Interviewer: What surface of the target does the binder cover?

Designer: An exposed strand and its neighbouring loops, rich in lysine and arginine, on the bacterial small ribosomal subunit protein uS17. The binder is an 80-residue minibinder. All the structures and binding effects here are computed, not measured.

Interviewer: The target's sequence is MPKKELIGRVVSDKMEKTIVVAVETKYPHPKYGKIIKKTNRFKAHDEENTSHTGDTVRIRESRPLSRDKRWELTEIVHKTL

The starting binder is DEELVASLAMIARDAFERHRLARQFRAFIPMLRAVLRSKEPDPEYPMRGENFSMRIRRRNGVLTITLAAPDMETDITIDQ

Co-folded model of the target and the binder:
């Protein structure tokens, strides 16, 4: 069974070995021409503290590492310089 | 209006299903309608459960829906 993977942006790196990743989806409003924005924020494990706020990362669903953490960092797609 | 309610309900349903909050989703629709129909300048309608919280707020022409669970937080916004 393939584990789910998501691409998002790191919005917090303040916790030891843990990042918060925001994954955003945009939906056009059919009648008003406005955009509905849904942002999901996940806690992901970053064992080496390699990613930082602003980076674009890939996370993969993992076994629960804690009640709050069910994802792990697999790749830094783009580092913010 | 009811088209906005239907669109937001569809978008939010995934988050409620992911957190197994089907009963709470049934309360979400009337809460959303209450916020949209409110004559107050900045209406806010919170709901809290044992392992989740939800808030529907309208302020300065922006409608915000927040669902927070231990493992994930979901924000849905639309600039009206």
């Amino acid at each position: 069974m393939p584990k789910k993977e998501l691409i998002g942006r790191v919005v917090s790196d303040k916790m030891e070995k843990t990042i918060v990743v925001a994954v955003e989806t945009k939906y056009p409003h059919p009648k008003y021409g406005k955009i509905i924005k849904k942002t999901n924020r996940f806690k992901a494990h970053d064992e080496e503290n390699t990613s930082h706020t602003g980076d674009t990362v890939r996370i993969r669903e993992s076994r629960p590492l804690s009640r709050d953490k069910r994802w792990e960092l697999t790749e830094i797609v783009h580092k913010t310089l | 209006d009811e088209e906005l309610v239907a669109s937001l309900a569809m978008i939010a349903r995934d988050a409620f299903e992911r957190h197994r909050l089907a009963r709470q989703f049934r309360a979400f629709i009337p809460m959303l309608r209450a916020v949209l129909r409110s004559k107050e300048p900045d209406p806010e309608y919170p709901m809290r459960g044992e392992n989740f919280s939800m808030r529907i707020r309208r302020r300065n022409g922006v409608l915000t829906i927040t669902l927070a669970a231990p493992d994930m937080e979901t924000d849905i916004t639309i600039d009206q």

How do they fit together?

Designer: The binder's fourth strand pairs with the target's strand through backbone hydrogen bonds to Lys37, Thr39 and Arg41. Its first helix lies against the target's Tyr27, Ile36 and Lys38. Each step mutates the binder and is compared with the reference, the best design so far.

Interviewer: Take L8F. Leu8, in the first helix, rests on the target's Ile36.

Designer: Predicted affinity decreases sharply, and no reliable bound arrangement emerges. The ring may be too bulky for the space leucine fills.

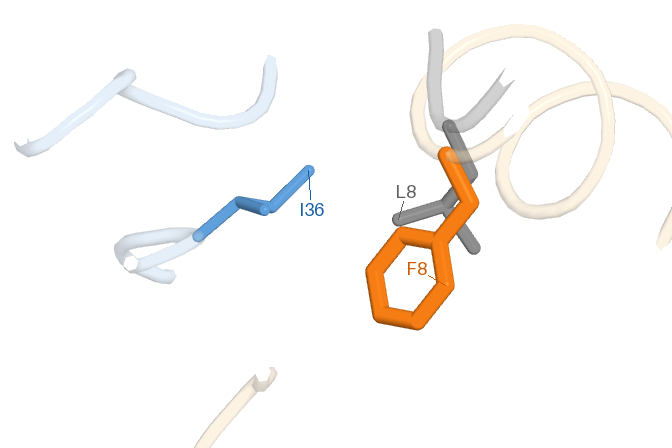
L8F beside the target's Ile36, with the old side chain gray, the new one orange and target residues blue. The close-ups each come from a single predicted structure, whose polar contacts are dashed; the text follows the consensus of the predictions, so the two can differ.

Interviewer: What about I11E, R18E, I76Y and D79A together? On the target, Ile11 contacts Tyr27, Ile36 and Lys38, and Ile76 contacts Lys38. Arg18 only grazes Asn40, and Asp79 grazes Lys34 and Ile35.

Designer: They are predicted to destabilize the complex severely, leaving its geometry uncertain. A charge in Ile11's largely nonpolar site is a plausible cause, but the mutations cannot be judged separately.

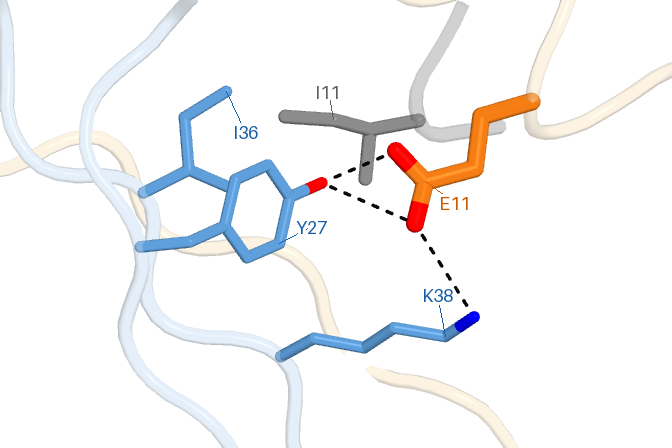
I11E with the target's Tyr27, Ile36 and Lys38.

Interviewer: In S7M, the helix's Ser7 makes only glancing contact with the target's Pro30 and Ile36.

Designer: Predicted affinity is essentially unchanged, so Ser7 stays. Methionine reaches the target's Tyr27, His29 and Ile36, and the binder's loop at Pro70 and Asp71 gains some packing. Those added contacts bring no clear benefit.

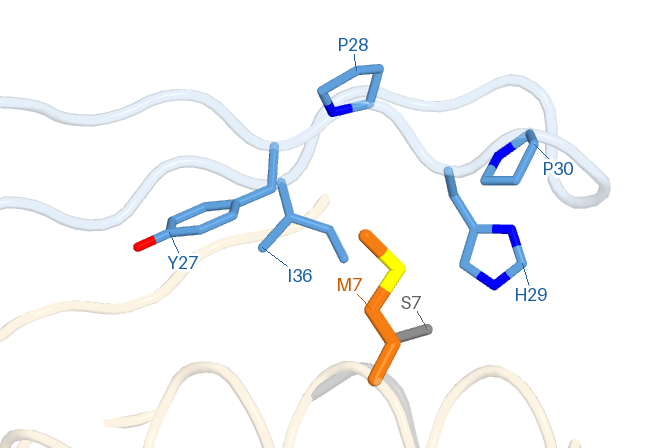
S7M with the target's Tyr27, Pro28, His29, Pro30 and Ile36.

Interviewer: And I78N? Ile78, in the fourth strand, lies against the target's His29, Lys34 and Ile36.

Designer: That is predicted to be harmless, though no improvement. Asparagine only brushes the target. The binder's Thr77 gains packing against Lys37, while its Glu73 loses a salt bridge to Arg41. A large hydrophobic side chain seems unnecessary at 78.

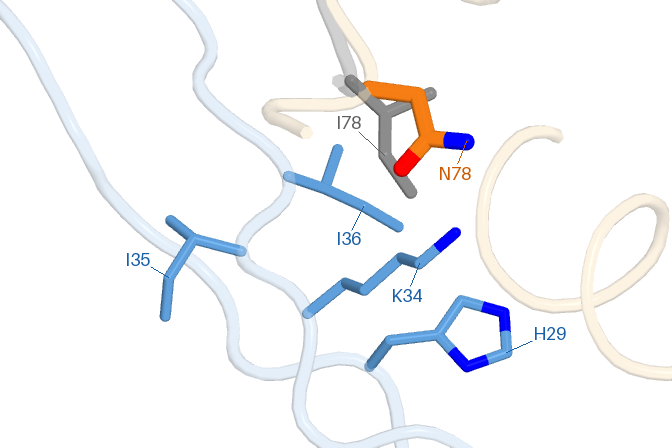
I78N with the target's His29, Lys34, Ile35 and Ile36.

Interviewer: D71P changes a loop aspartate that touches the target's Asp68 and forms a salt bridge with its Arg70.

Designer: The mutation is predicted to be harmful. Proline makes little contact and cannot pair with the arginine. Losing that attraction probably matters, and proline may also constrain the loop.

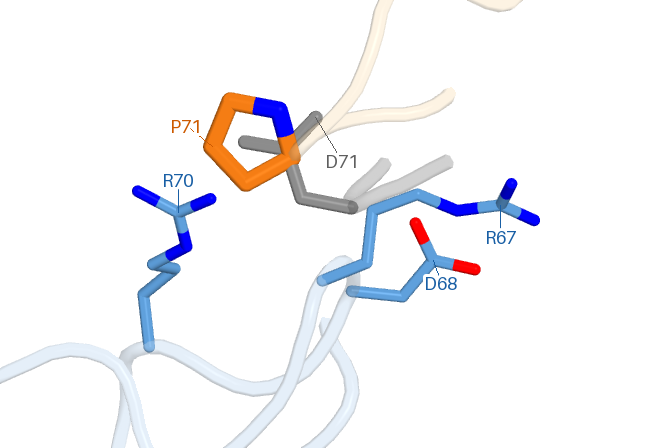
D71P with the target's Arg67, Asp68 and Arg70.

Interviewer: Consider I11A, M72K, E73R and I76K. Ile11 and Ile76 have the contacts we discussed. Met72 covers the target's Asn40 and Phe42, and Glu73 holds its Arg41 by a backbone hydrogen bond and a salt bridge.

Designer: Predicted affinity falls steeply, with no dependable model of the complex. The set removes hydrophobic packing and brings positive charge to an already positive surface. Either could be responsible.

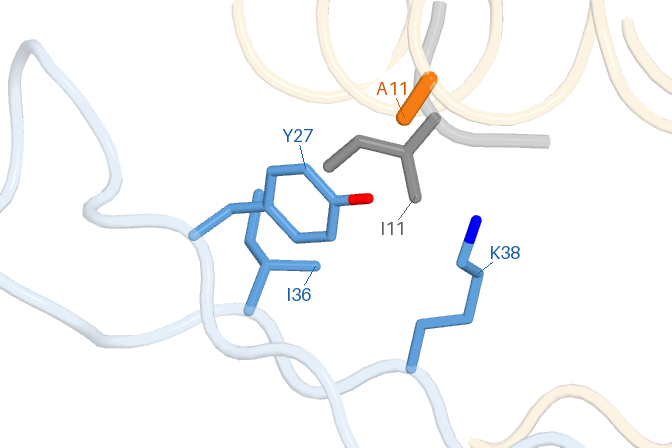
I11A, laid onto the earlier design's pose, with the target's Tyr27, Ile36 and Lys38.

Interviewer: What of S7Q, I11V, D75E and I76F? Ser7, Ile11 and Ile76 sit as before, while Asp75 bonds to the backbone of the target's Thr39 and pairs with its Arg41.

Designer: Together they are predicted to destabilize the complex. Glu75 and Phe76 preserve the old contacts, and Gln7 reaches the target's His29 and Ile36. Val11 keeps Tyr27 but loses Ile36 and Lys38, which makes it a suspect, though an unproven one.

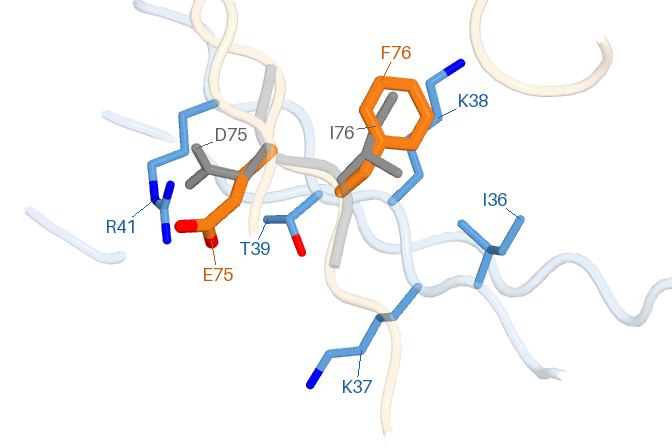
D75E and I76F with the target's Ile36, Lys37, Lys38, Thr39 and Arg41.

Interviewer: Then I11M alone, where isoleucine meets the target's Tyr27, Ile36 and Lys38?

Designer: Predicted affinity decreases. Methionine still contacts Tyr27 and Ile36, but trades packing on Lys38 for a hydrogen bond involving the backbone. The binder's Glu3 and Ser7 also gain contacts. Perhaps a long, flexible chain fills this site less well than compact, branched isoleucine.

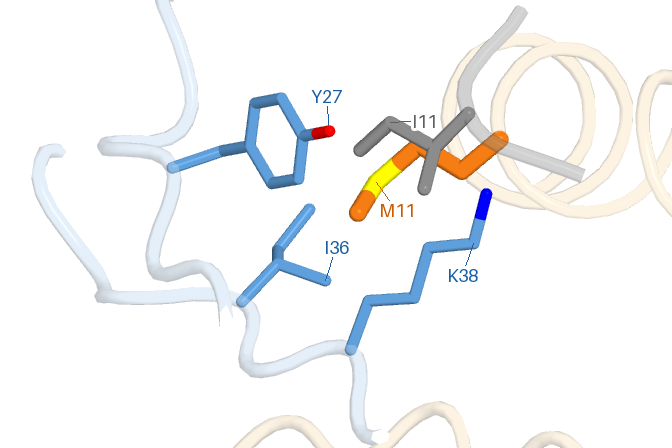
I11M with the target's Tyr27, Ile36 and Lys38.

Interviewer: How about D71H, T74Q, D75A and T77E? The aspartates pair with the target's Arg70 and Arg41. Thr74 leans on its Lys38 and hydrogen-bonds to Asn40, and Thr77 bonds to the backbone of Lys37.

Designer: The combination is predicted to be very harmful, and the binder finds no convincing placement. It removes acidic partners for those arginines along with threonines, which favor strand structure. Any of these losses could contribute.

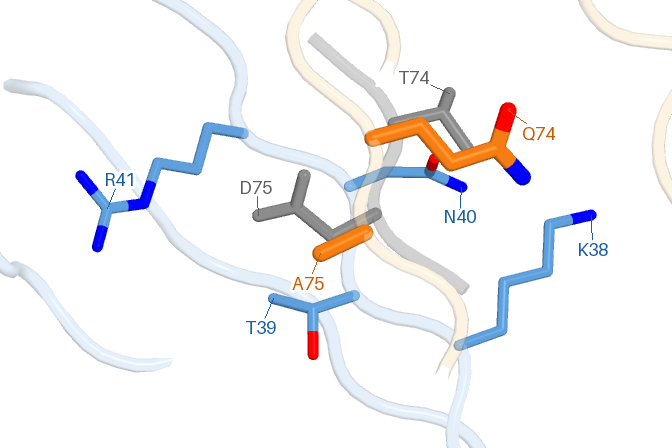
T74Q and D75A with the target's Lys38, Thr39, Asn40 and Arg41.

Interviewer: Q80D alters the binder's C-terminal residue, which has a backbone hydrogen bond with the target's Lys34.

Designer: It is predicted to be neutral, so the starting design remains the reference. Aspartate loses the bond and only skims Lys34. A chain end may be too mobile to profit from a nearby opposite charge.

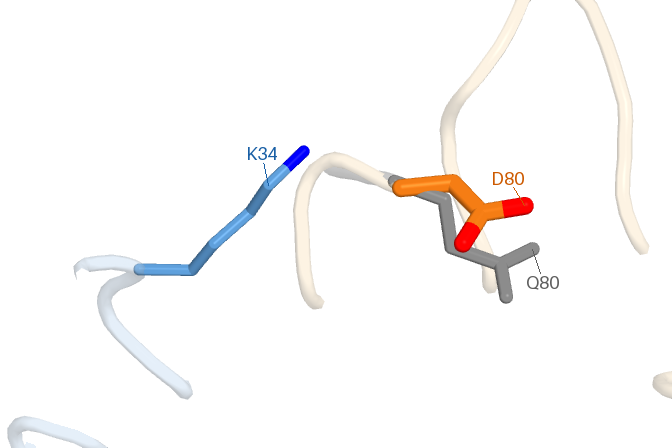
Q80D beside the target's Lys34.

Interviewer: What does M72Q do? Met72 opens the fourth strand, over the target's Asn40 and Phe42.

Designer: Predicted affinity increases, and this becomes the reference. Glutamine keeps only the Phe42 contact. Elsewhere, the binder's Arg18 gains a salt bridge to the target's Glu61, and its Pro70 settles against the target's Arg67. The benefit may come from this shift in seating.

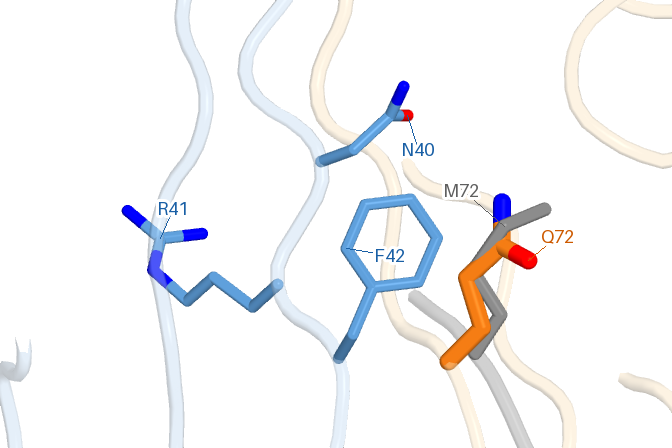
M72Q with the target's Asn40, Arg41 and Phe42.

Interviewer: Now I78A. In this reference, Ile78 contacts just the target's Ile36.

Designer: It is predicted to stabilize the complex and is carried forward with M72Q. Alanine still touches Ile36. The binder's Glu3 and Leu4 now meet the target's Pro30, and its Asp79 gains a backbone hydrogen bond with His29. A smaller side chain may let that target loop come closer.

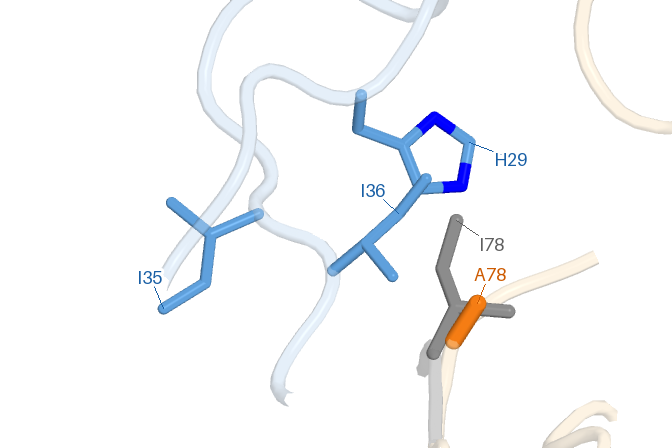
I78A with the target's His29, Ile35 and Ile36.

Interviewer: And D79S next door? Besides that bond to His29, Asp79 lies against the target's Lys34.

Designer: Predicted affinity decreases. Serine loses the bond and makes only faint contact with Lys34 and Ile35, while the binder's Leu4 moves from Pro30 to Ile36. Aspartate probably helps seat this end, its charge suiting the nearby lysines.

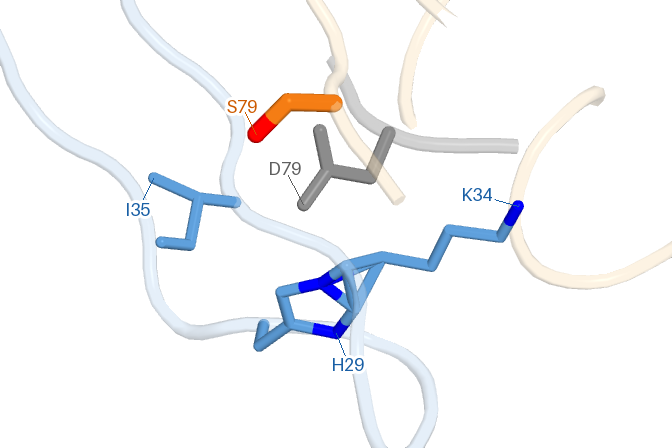
D79S with the target's His29, Lys34 and Ile35.

Interviewer: R18V replaces the helix arginine that pairs with the target's Glu61 but also sits near its positive Arg70.

Designer: That is predicted to be harmful. Valine has no lasting contact with the target. The binder's Gln72 gains a hydrogen bond to Asn40, but its Asp71 loses packing on Arg70 and a backbone bond to Lys43. In this design, arginine's contacts seem to outweigh the repulsion.

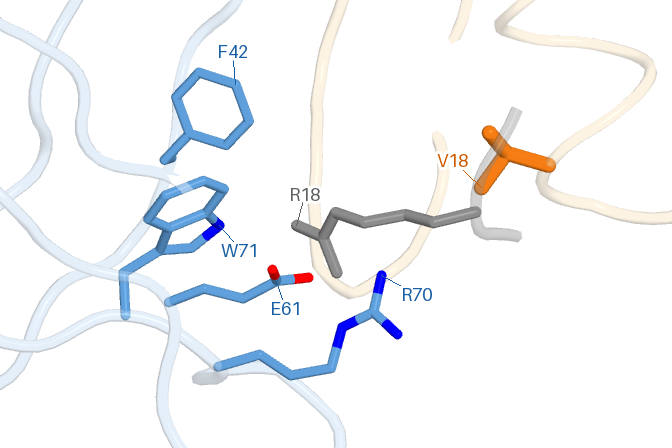
R18V with the target's Phe42, Glu61, Arg70 and Trp71.

Interviewer: Consider A15F, K39E, Q72L and E73D. The binder's Ala15 grazes the target's Lys38 and Asn40, and its Lys39 has no regular partner. Gln72 touches the target's Phe42, and Glu73 bonds to the backbone of Arg41.

Designer: The set is predicted to be helpful, and all of it enters the reference. Leu72 packs against both Asn40 and Phe42, and Asp73 keeps the backbone bond, though Asp71 loses its bond to Lys43. Neither Phe15 nor Glu39 makes steady contact. Leucine's fit or a more negative overall charge might explain the gain, but no single mutation can be credited.

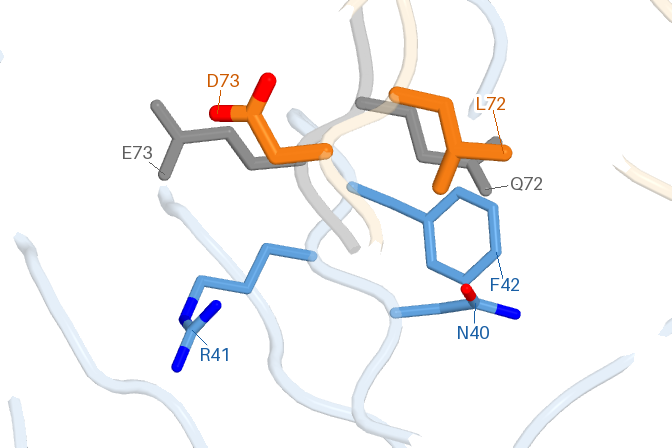
Q72L and E73D with the target's Asn40, Arg41 and Phe42.

Interviewer: What about I11T? Ile11 still sits among the target's Tyr27, Ile36 and Lys38.

Designer: Predicted affinity decreases. Threonine touches the same residues, so the contacts alone don't explain it. It is branched like isoleucine but smaller and more polar. Taken with methionine, this suggests that the site needs both the shape and the hydrophobic bulk.

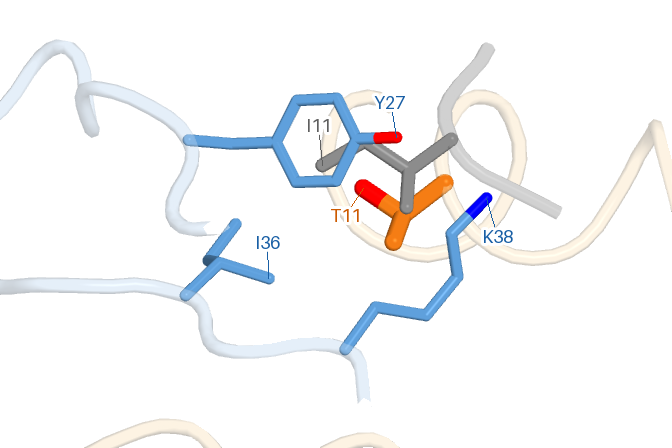
I11T with the target's Tyr27, Ile36 and Lys38.

Interviewer: In P70E, the binder's loop proline rests against the target's Arg67.

Designer: It is predicted to destabilize the complex strongly. Yet glutamate forms a salt bridge with Arg67, and the binder's Asp14 gains one with Lys38. Its Gln80 also switches its backbone bond from Lys31 to Lys34. Proline's rigidity may shape the loop in a way that new charge pairs cannot replace.

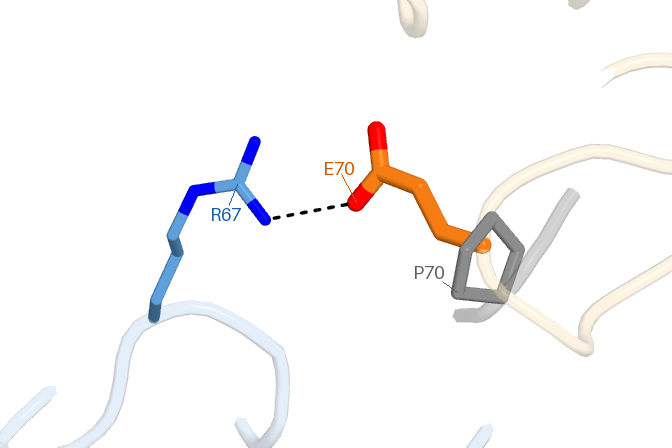
P70E beside the target's Arg67, with the old binder laid onto the new pose.

Interviewer: And S7Y, R18K, A78K and D79E? Ser7 now touches the target's Pro30, and Arg18 lies near its like-charged Lys4. Ala78 meets Ile36, and Asp79 holds His29 and Lys34.

Designer: Predicted affinity drops a long way, and no trustworthy binding mode appears. Tyr7 and Lys78 could crowd the target's loop, and Lys78 adds positive charge near its lysines, but the cause is not isolated.

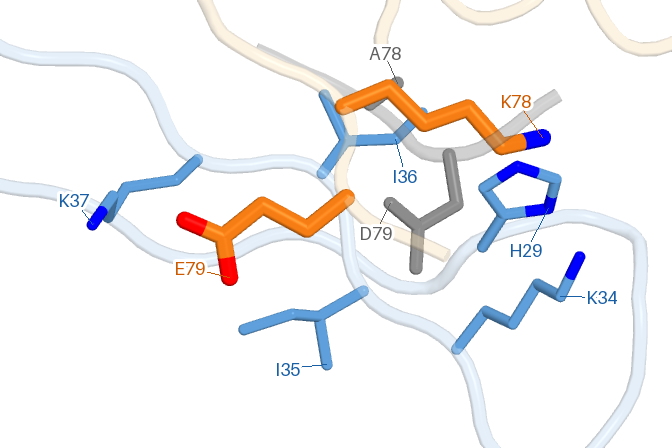
A78K and D79E, laid onto the earlier design's pose, with the target's His29, Lys34, Ile35, Ile36 and Lys37.

Interviewer: Which design comes out best overall?

Designer: The one carrying A15F, K39E, M72L, E73D and I78A. Its predicted affinity is far higher than at the start, and its interface is modelled with confidence. Its sequence is DEELVASLAMIARDFFERHRLARQFRAFIPMLRAVLRSEEPDPEYPMRGENFSMRIRRRNGVLTITLAAPDLDTDITADQ

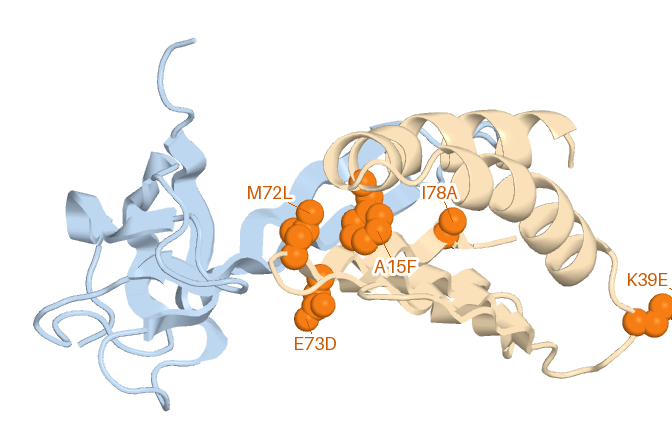
The whole final complex, with the target pale blue, the binder pale orange and the side chains that differ from the start as orange spheres.

Interviewer: So what does this target want from a binder?

Designer: The predictions favor a strand that pairs with the target's Lys37, Thr39 and Arg41 through binder positions 77, 75 and 73, with Thr74 and Ile76 against the target's Lys38. Beside it, they favor leucine at 8 and isoleucine at 11 over the target's Ile36 and Tyr27. Position 72 covers the target's Phe42, where glutamine improves on methionine and leucine serves in the best design. Small alanine suits 78.

Aspartates at 71, 75 and 79 face the target's Arg70, Arg41 and Lys34, with direct support from single mutations at 71 and 79. Proline is favored at 70, and arginine over valine at 18, although its salt bridge is absent from the final model. Positions 7 and 80 show some tolerance.

The predictions argue against an aromatic ring at 8, a more polar or more flexible residue at 11, and giving up Pro70 for a salt bridge. Positive charge along the pairing strand also looks risky, though that evidence comes only from combined mutations.